Designing a minibinder against an immunity protein 63 domain

The target is an immunity protein 63 domain-containing protein from Mycobacteriaceae, possibly one domain of a longer chain.

Target sequence: MGPVLSQHGFAPDGATGDIEFGDLPAWSVFYRREDCKLQVCWSAREGGIDFLLASVDAPNEFGLLNKSKKWQFLLLLSDFDDGLSTPALDAAADVWWQWRRALFEAHFPAAHAALLAHE

Its site spans the A44–I49 loop, the stretch from Q72 to L89, and helical residues including W96, W99 and R100. An 89-residue minibinder meets it mainly through two helices.

Starting design: MSSQIRERAFYIFVKILKKFGLSPEVQQGLFMIFKSFAISLYEYYEDFEERVKKLVEIMEEIIESNEEKEEKEFDIDKVAIEVKKKLKQ

Modelled complex:
């Protein structure tokens, strides 16, 4: 994810580990650019990776708790059907990460525009 | 239980949500409700795939029945209660 995020102007902005969500571990990695923030988060409870966007004034907080209510799911901010299919369930981890990168690339422009329109 | 099964189900539900023209705030709430119930089904039931499919159908039905309402009247807490009730059938 790092090279893709750098190409879109994101720089690392911290991380949180040792988070508990439903009594299971979770983490977030934060990125920022001049006009928005991104987080990549995971929880053992949900088992997947989520991308969330927020305005630059949002606190760096675990996005699935979202106490500030400023963190929004990237895929839900985006208003189009990407035509992608998930990998096979037994596909290798790098195949799943290729799909997650493709998902980010497909949806980020629309999600970014939607975020800024609602600021 | 593979985490990819959950990630696939979440992605599919996002595609379903986009069909209804809901506001971002309502979509976020419905997605979090779906995740919460789906996770519980994956944790406690061997027939979880069939039960998650039923969960999707239940949530689609609730969303369809609420299409007439203004977005500020779409009560997320009431949706969660109704989903719990219908899953027991």
């Amino acid at each position: 994810m790092g090279p893709v995020l750098s190409q879109h102007g994101f720089a690392p902005d911290g991380a949180t580990g040792d988070i508990e969500f439903g009594d299971l571990p979770a983490w977030s990695v934060f990125y920022r650019r001049e006009d928005c923030k991104l987080q990549v988060c995971w929880s053992a409870r949900e088992g997947g990776i989520d991308f969330l966007l927020a305005s630059v004034d949002a606190p760096n907080e675990f996005g699935l708790l979202n106490k500030s209510k400023k963190w929004q799911f990237l895929l839900l901010l985006s208003d189009f059907d990407d035509g992608l299919s998930t990998p096979a369930l037994d596909a290798a981890a790098d195949v799943w990460w290729q799909w997650r990168r493709a998902l980010f690339e497909a949806h980020f422009p629309a999600a970014h525009a939607a975020l800024l329109a609602h600021e | 239980m593979s985490s990819q099964i959950r990630e696939r189900a979440f992605y599919i539900f996002v595609k379903i949500l986009k069909k209804f023209g809901l506001s971002p705030e309502v979509q976020q709430g419905l997605f979090m409700i779906f995740k919460s119930f789906a996770i519980s089904l994956y944790e406690y039931y061997e027939d979880f795939e069939e039960r998650v499919k039923k969960l999707v159908e239940i949530m689609e039905e609730i969303i369809e029945s609420n299409e007439e309402k203004e977005e500020k009247e779409f009560d997320i807490d009431k949706v969660a209660i109704e989903v719990k009730k219908k899953l027991k059938q």

All structures and binding effects here are computed predictions, not experimental measurements. Mutations are always in the binder, and each variant is built on and compared with the running best.

1. What does Y11→W + F31→I + I39→L + E43→R do? Result: the predicted effect is negative. Binder Y11 hydrogen bonds to target D82 and the L84 backbone. Tryptophan still lies against target T86, W99 and L103 but, lacking the hydroxyl, makes neither bond. Binder position 39 also loses target E46, so the cost may be shared.

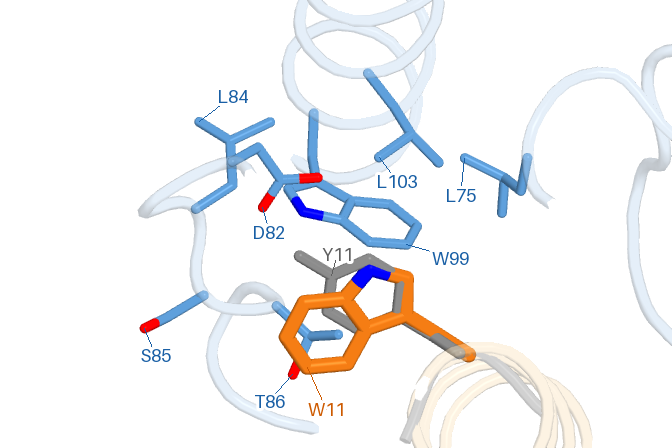
Y11→W near target D82, L84 and W99, with the old side chain gray, the new one orange and target residues blue. Throughout, dashed lines are the polar contacts of just the one model drawn; the description keeps to bonds found in a majority of the models.

2. How does E7→A + P24→V + K35→A fare? Result: this variant has a negative predicted effect, and its pose shifts. The alanines remove salt bridges from binder E7 to target R100 and from binder K35 to target E46 and D50. Valine's contact with target Q72 apparently cannot compensate.

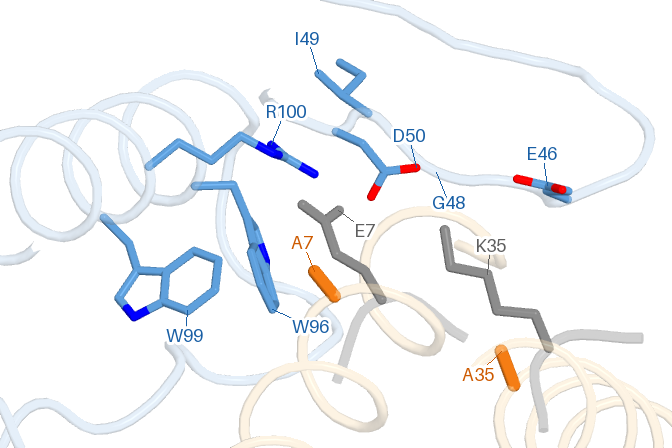
E7→A and K35→A near target E46, D50 and R100.

3. What about E7→K + L17→W + F31→Q + I39→E? Result: the predicted effect is strongly negative, with no reliable binding pose. Repulsion is plausible, since the starting pose would put lysine near target R100 and glutamate near target E46, but there are no new contacts to check.

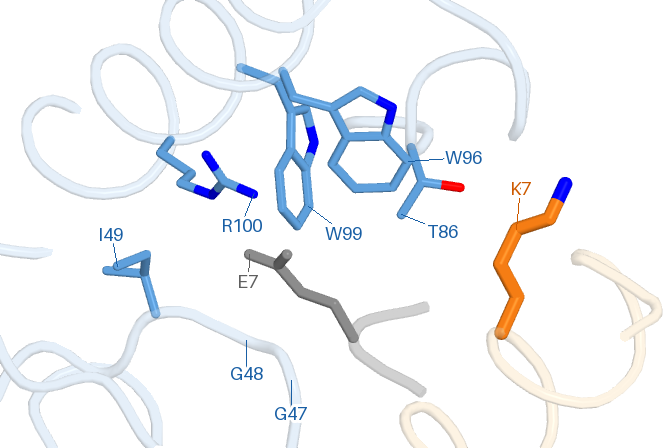
E7→K, laid onto the earlier pose, near target W96, W99 and R100.

4. What follows from Q4→S + E7→Y + E43→M? Result: a large negative effect is predicted, and the binder's placement becomes uncertain. Tyrosine cannot reproduce binder E7's charge pairing, and serine has less reach toward target W96 than glutamine. Either could contribute.

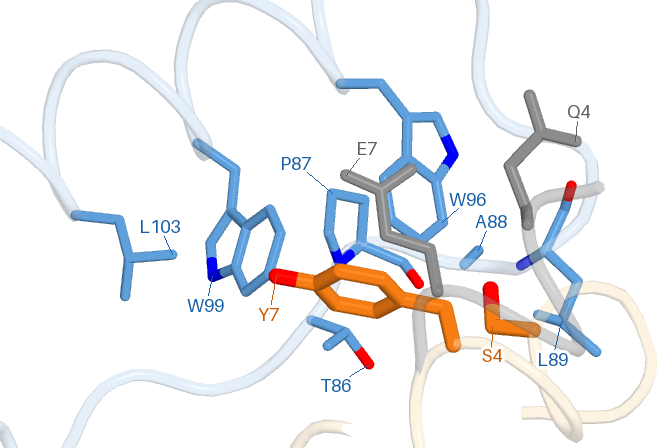
E7→Y and Q4→S near target L89, W96 and W99.

5. How does Q4→L + K18→Y compare? Result: the predicted effect is negative. Leucine keeps the contact with target W96. Tyrosine rests along target D79, F80 and D81 and retains lysine's backbone hydrogen bonds to L75 and F80, though not to S78. These mixed changes do not clearly explain the decline.

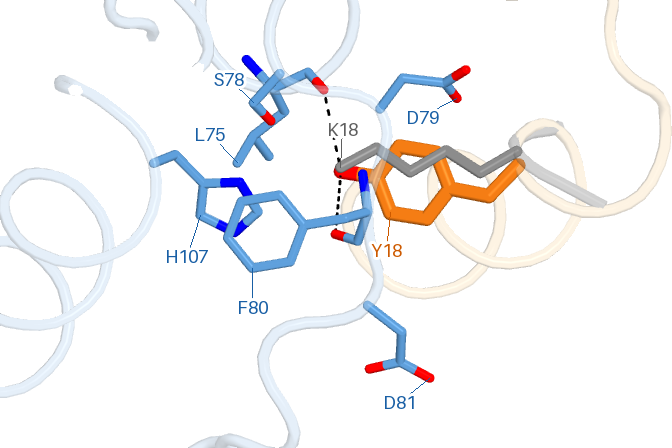
K18→Y near target L75, S78, F80 and D81.

6. What happens with R6→Q + E7→A + L17→F + Q28→N? Result: the prediction is strongly negative, and no dependable pose emerges. Binder R6 and Q28 previously hydrogen bonded to the target backbone at R45 and F73, respectively. Shortening both while removing E7's charge may weaken too many attachments at once.

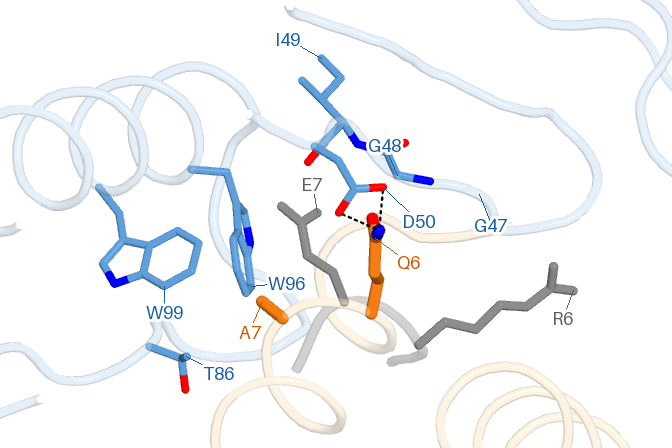
E7→A and R6→Q near target G47, G48 and W96.

7. What does E7→Y + I39→W bring? Result: its predicted effect is negative. Tyrosine fits against target G48, W96 and W99, as glutamate did, but forfeits the R100 salt bridge. Tryptophan trades target E46 for L24 and A44. The added bulk seems a poor substitute for the charge pair.

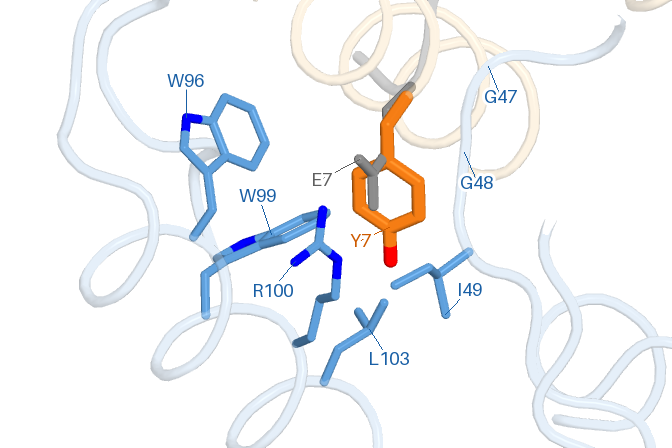
E7→Y near target G48, W96, W99 and R100.

8. What comes of R8→Y + Y11→W? Result: the predicted effect is negative, and large. Binder position 8 keeps target T86 but loses L89. Tryptophan at 11 again gives up the hydrogen bonds to target D82 and L84, and here loses L103 too. Both tryptophan variants suggest that tyrosine's hydroxyl matters.

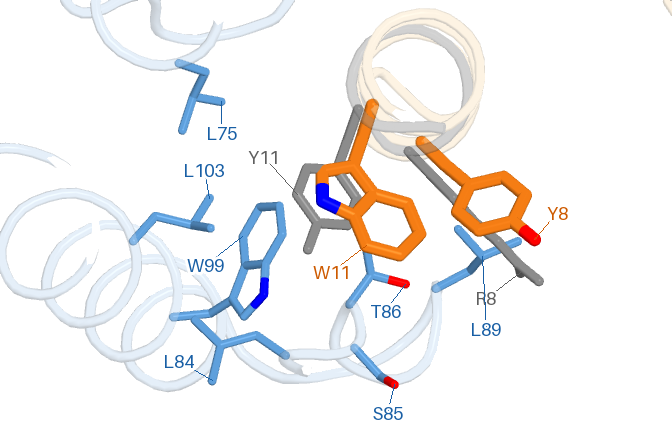
Y11→W and R8→Y near target L84, T86, L89 and W99.

9. How does Q4→L + Q27→K + S36→D perform? Result: the predicted effect is positive, and all three carry forward into a new running best. Leucine touches target L89 as well as W96, a suitably hydrophobic pair. Lysine hydrogen bonds to the target L76 backbone, where glutamine only made contact. Aspartate forms a salt bridge with target R45, while serine had no stable partner. Leucine also appeared in unsuccessful variant 5, so the new polar links may matter more.

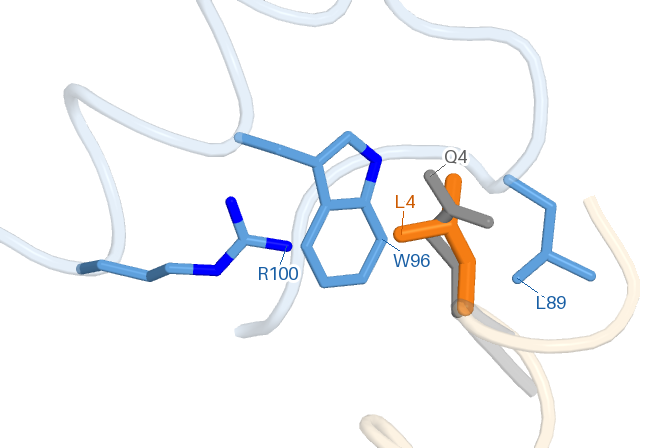
Q4→L near target L89, W96 and R100.

10. What about L4→N + E7→S + L17→P? Result: a strongly negative effect is predicted, with no trustworthy pose. The mutations remove a hydrophobic partner for target L89 and W96 and the charge opposite R100. Proline may also distort the binder's first helix where L17 met target L76.

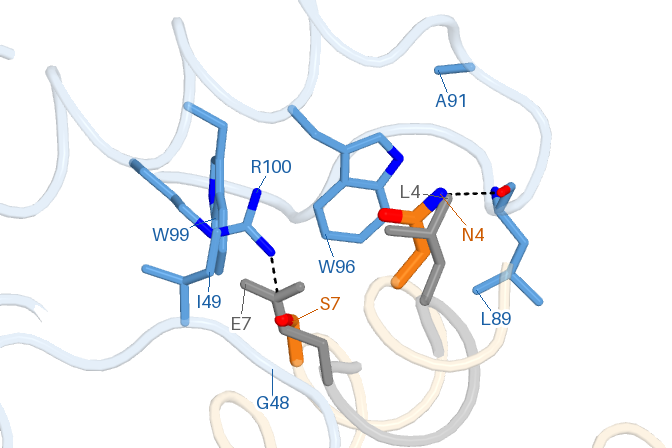
E7→S and L4→N near target L89, W96 and R100.

11. What does F10→Y + P24→L change? Result: the predicted effect is positive, making this the running best. Tyrosine stays against target E46 and adds a hydrogen bond to its backbone. Proline only grazed the target, whereas leucine settles against Q72, L76 and L77, probably covering more nonpolar surface. Either or both could explain the gain.

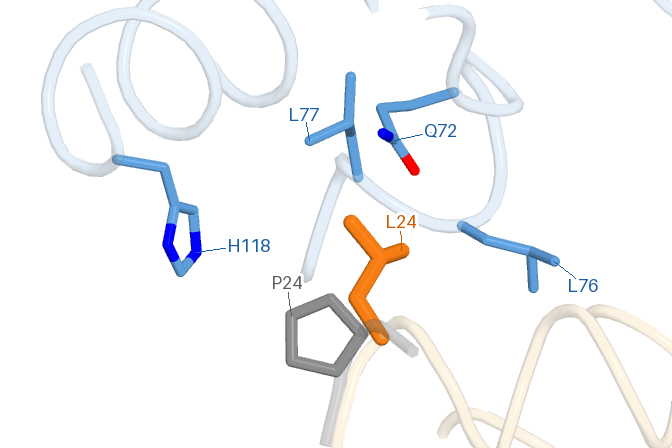
P24→L near target Q72, L76 and L77.

12. How does E7→D + K15→Y fare? Result: the prediction is strongly negative. The shorter aspartate keeps the salt bridge to target R100, swapping contact with G48 for a hydrogen bond to the I49 backbone. Tyrosine touches target D81 but loses lysine's salt bridges to D81 and D82. Removing a positive charge from this acidic loop is a plausible cause, though aspartate may contribute.

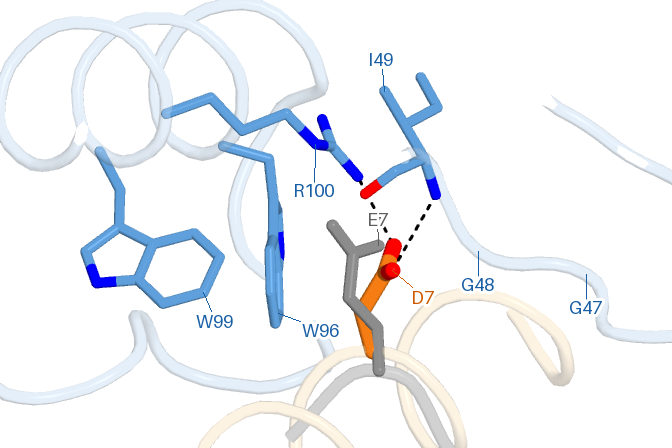
E7→D near target G48, I49 and R100.

13. What follows from R6→M + F31→Y + E60→A? Result: the predicted effect is neutral, so the running best stands. Methionine loses arginine's hydrogen bonds to the target backbone at R45 and E46. Tyrosine adds one to target D50 while staying against F73 and L76. These changes may cancel, or each may matter little. Binder position 60 has no lasting target contact.

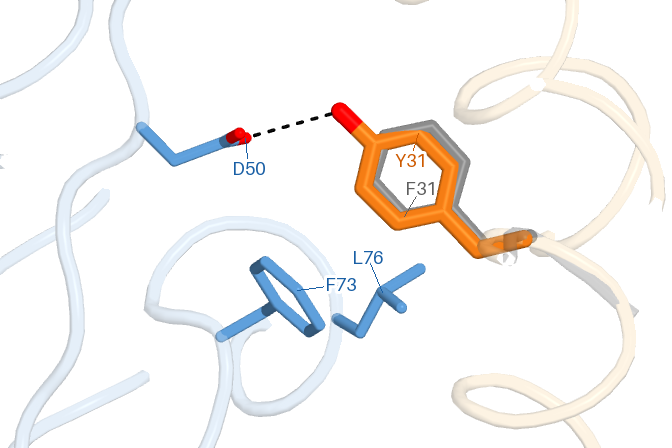
F31→Y near target D50, F73 and L76.

14. What happens with V14→I + I16→V + K18→Y + E67→V? Result: a positive effect is predicted, and all four join the running best. Isoleucine offers a larger hydrophobic side chain to the same target residues, L75 and L76. Tyrosine again lies along target D79–D81, giving up lysine's hydrogen bonds to S78 and H107. Binder positions 16 and 67 make no consistent target contact. Since variant 5 declined with similar tyrosine contacts, the benefit may depend on the accompanying mutations or the altered background.

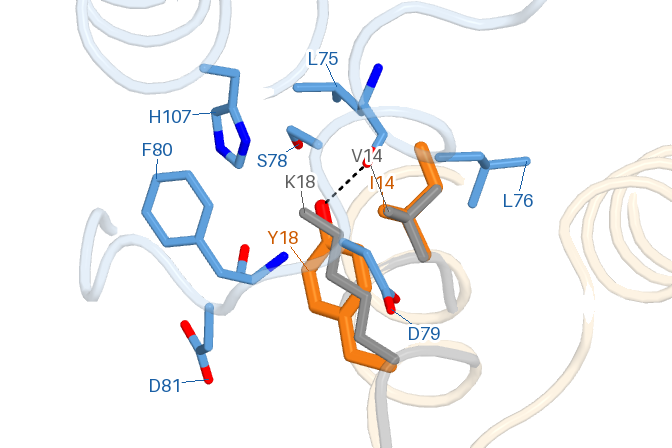
K18→Y and V14→I near target L75, L76, F80 and D81.

15. How does F31→Y + I39→V compare? Result: the predicted effect is neutral, and neither is kept. Tyrosine again hydrogen bonds to target D50, and valine preserves isoleucine's contacts with target R45 and E46. An extra hydrogen bond need not improve a design, perhaps because polar groups must shed water to form it.

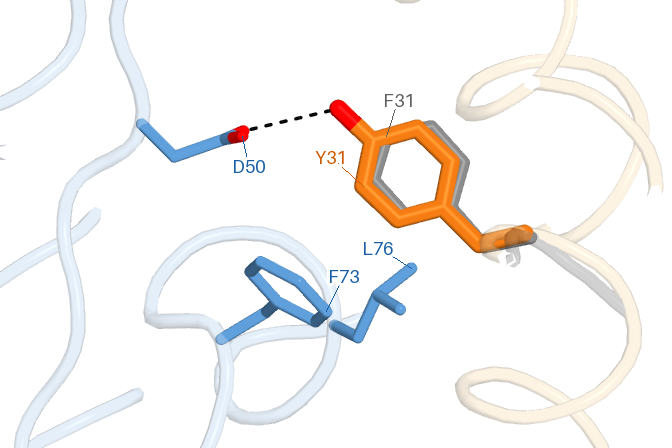
F31→Y beside target D50, F73 and L76.

16. What does R6→M + F31→Y + S40→E do? Result: essentially no change is predicted, and the running best remains. As in variant 13, the bond to the target R45 backbone disappears and one to D50 appears. Neither serine nor glutamate at binder position 40 engages the target steadily.

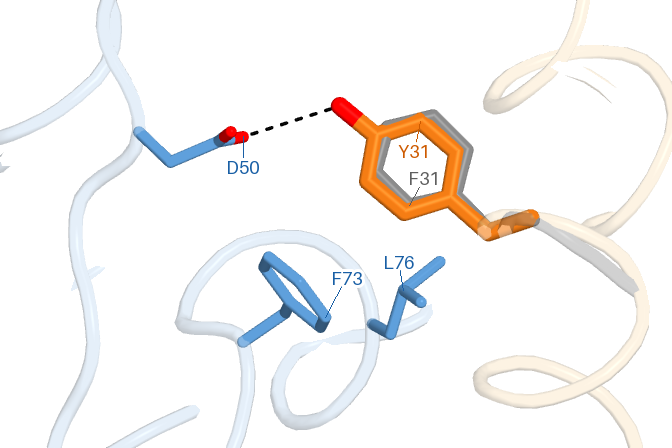
F31→Y with target D50, F73 and L76.

17. What about L4→Q + I14→V + Y18→K + I39→V? Result: the predicted effect is neutral, leaving the running best in place. Glutamine still meets target W96, and valine at 14 keeps L76 but loses L75. Lysine trades the ring's contacts for a hydrogen bond to the target S78 backbone, and position 39 keeps its partners. Three earlier mutations thus revert together at little apparent cost, so none looks essential.

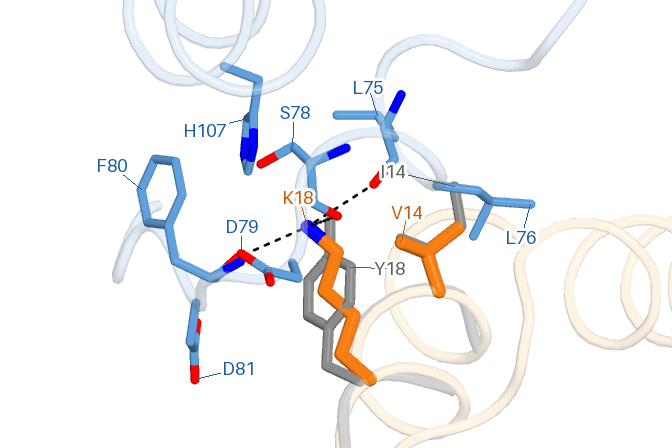
Y18→K and I14→V near target L75, L76, S78 and F80.

The overall best is variant 14, which includes the mutations from variants 9 and 11. Its predicted effect relative to the start is strongly positive, and its interface is confidently modelled.

Final design: MSSLIRERAYYIFIKVLYKFGLSLEVKQGLFMIFKDFAISLYEYYEDFEERVKKLVEIMEEIIESNVEKEEKEFDIDKVAIEVKKKLKQ

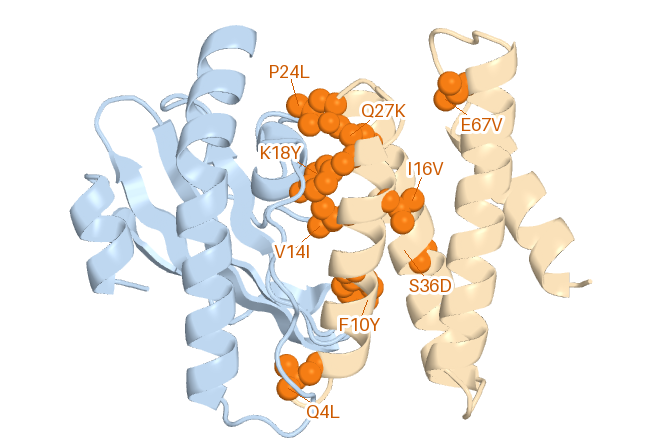
The final complex, with the target pale blue, the binder pale orange and side chains that differ from the start as orange spheres.

What does this target want from a binder? No mutation was tested alone, so the advice rests on patterns. On the binder's first helix, the predictions favor glutamate at 7 opposite target R100, tyrosine at 11 bonding to D82 and L84, and lysine at 15 beside the acidic D81 and D82. Near the target's R45–D50 stretch, they favor binder Y10 for its backbone hydrogen bond, D36 for R45, and K35 for E46 and D50.

Around target F73–L77, the favored binder residues are leucine at 24, valine or isoleucine at 14, and phenylalanine or tyrosine at 31, with K27 and Q28 bonding to the backbone. There is latitude for leucine or glutamine at 4, arginine or methionine at 6, lysine or tyrosine at 18, and isoleucine or valine at 39.

The predictions argue against replacing binder E7, since every variant that did so fared worse. With less evidence, they also discourage tryptophan at 11, removing the charges at 15 or 35, and placing proline within the first helix.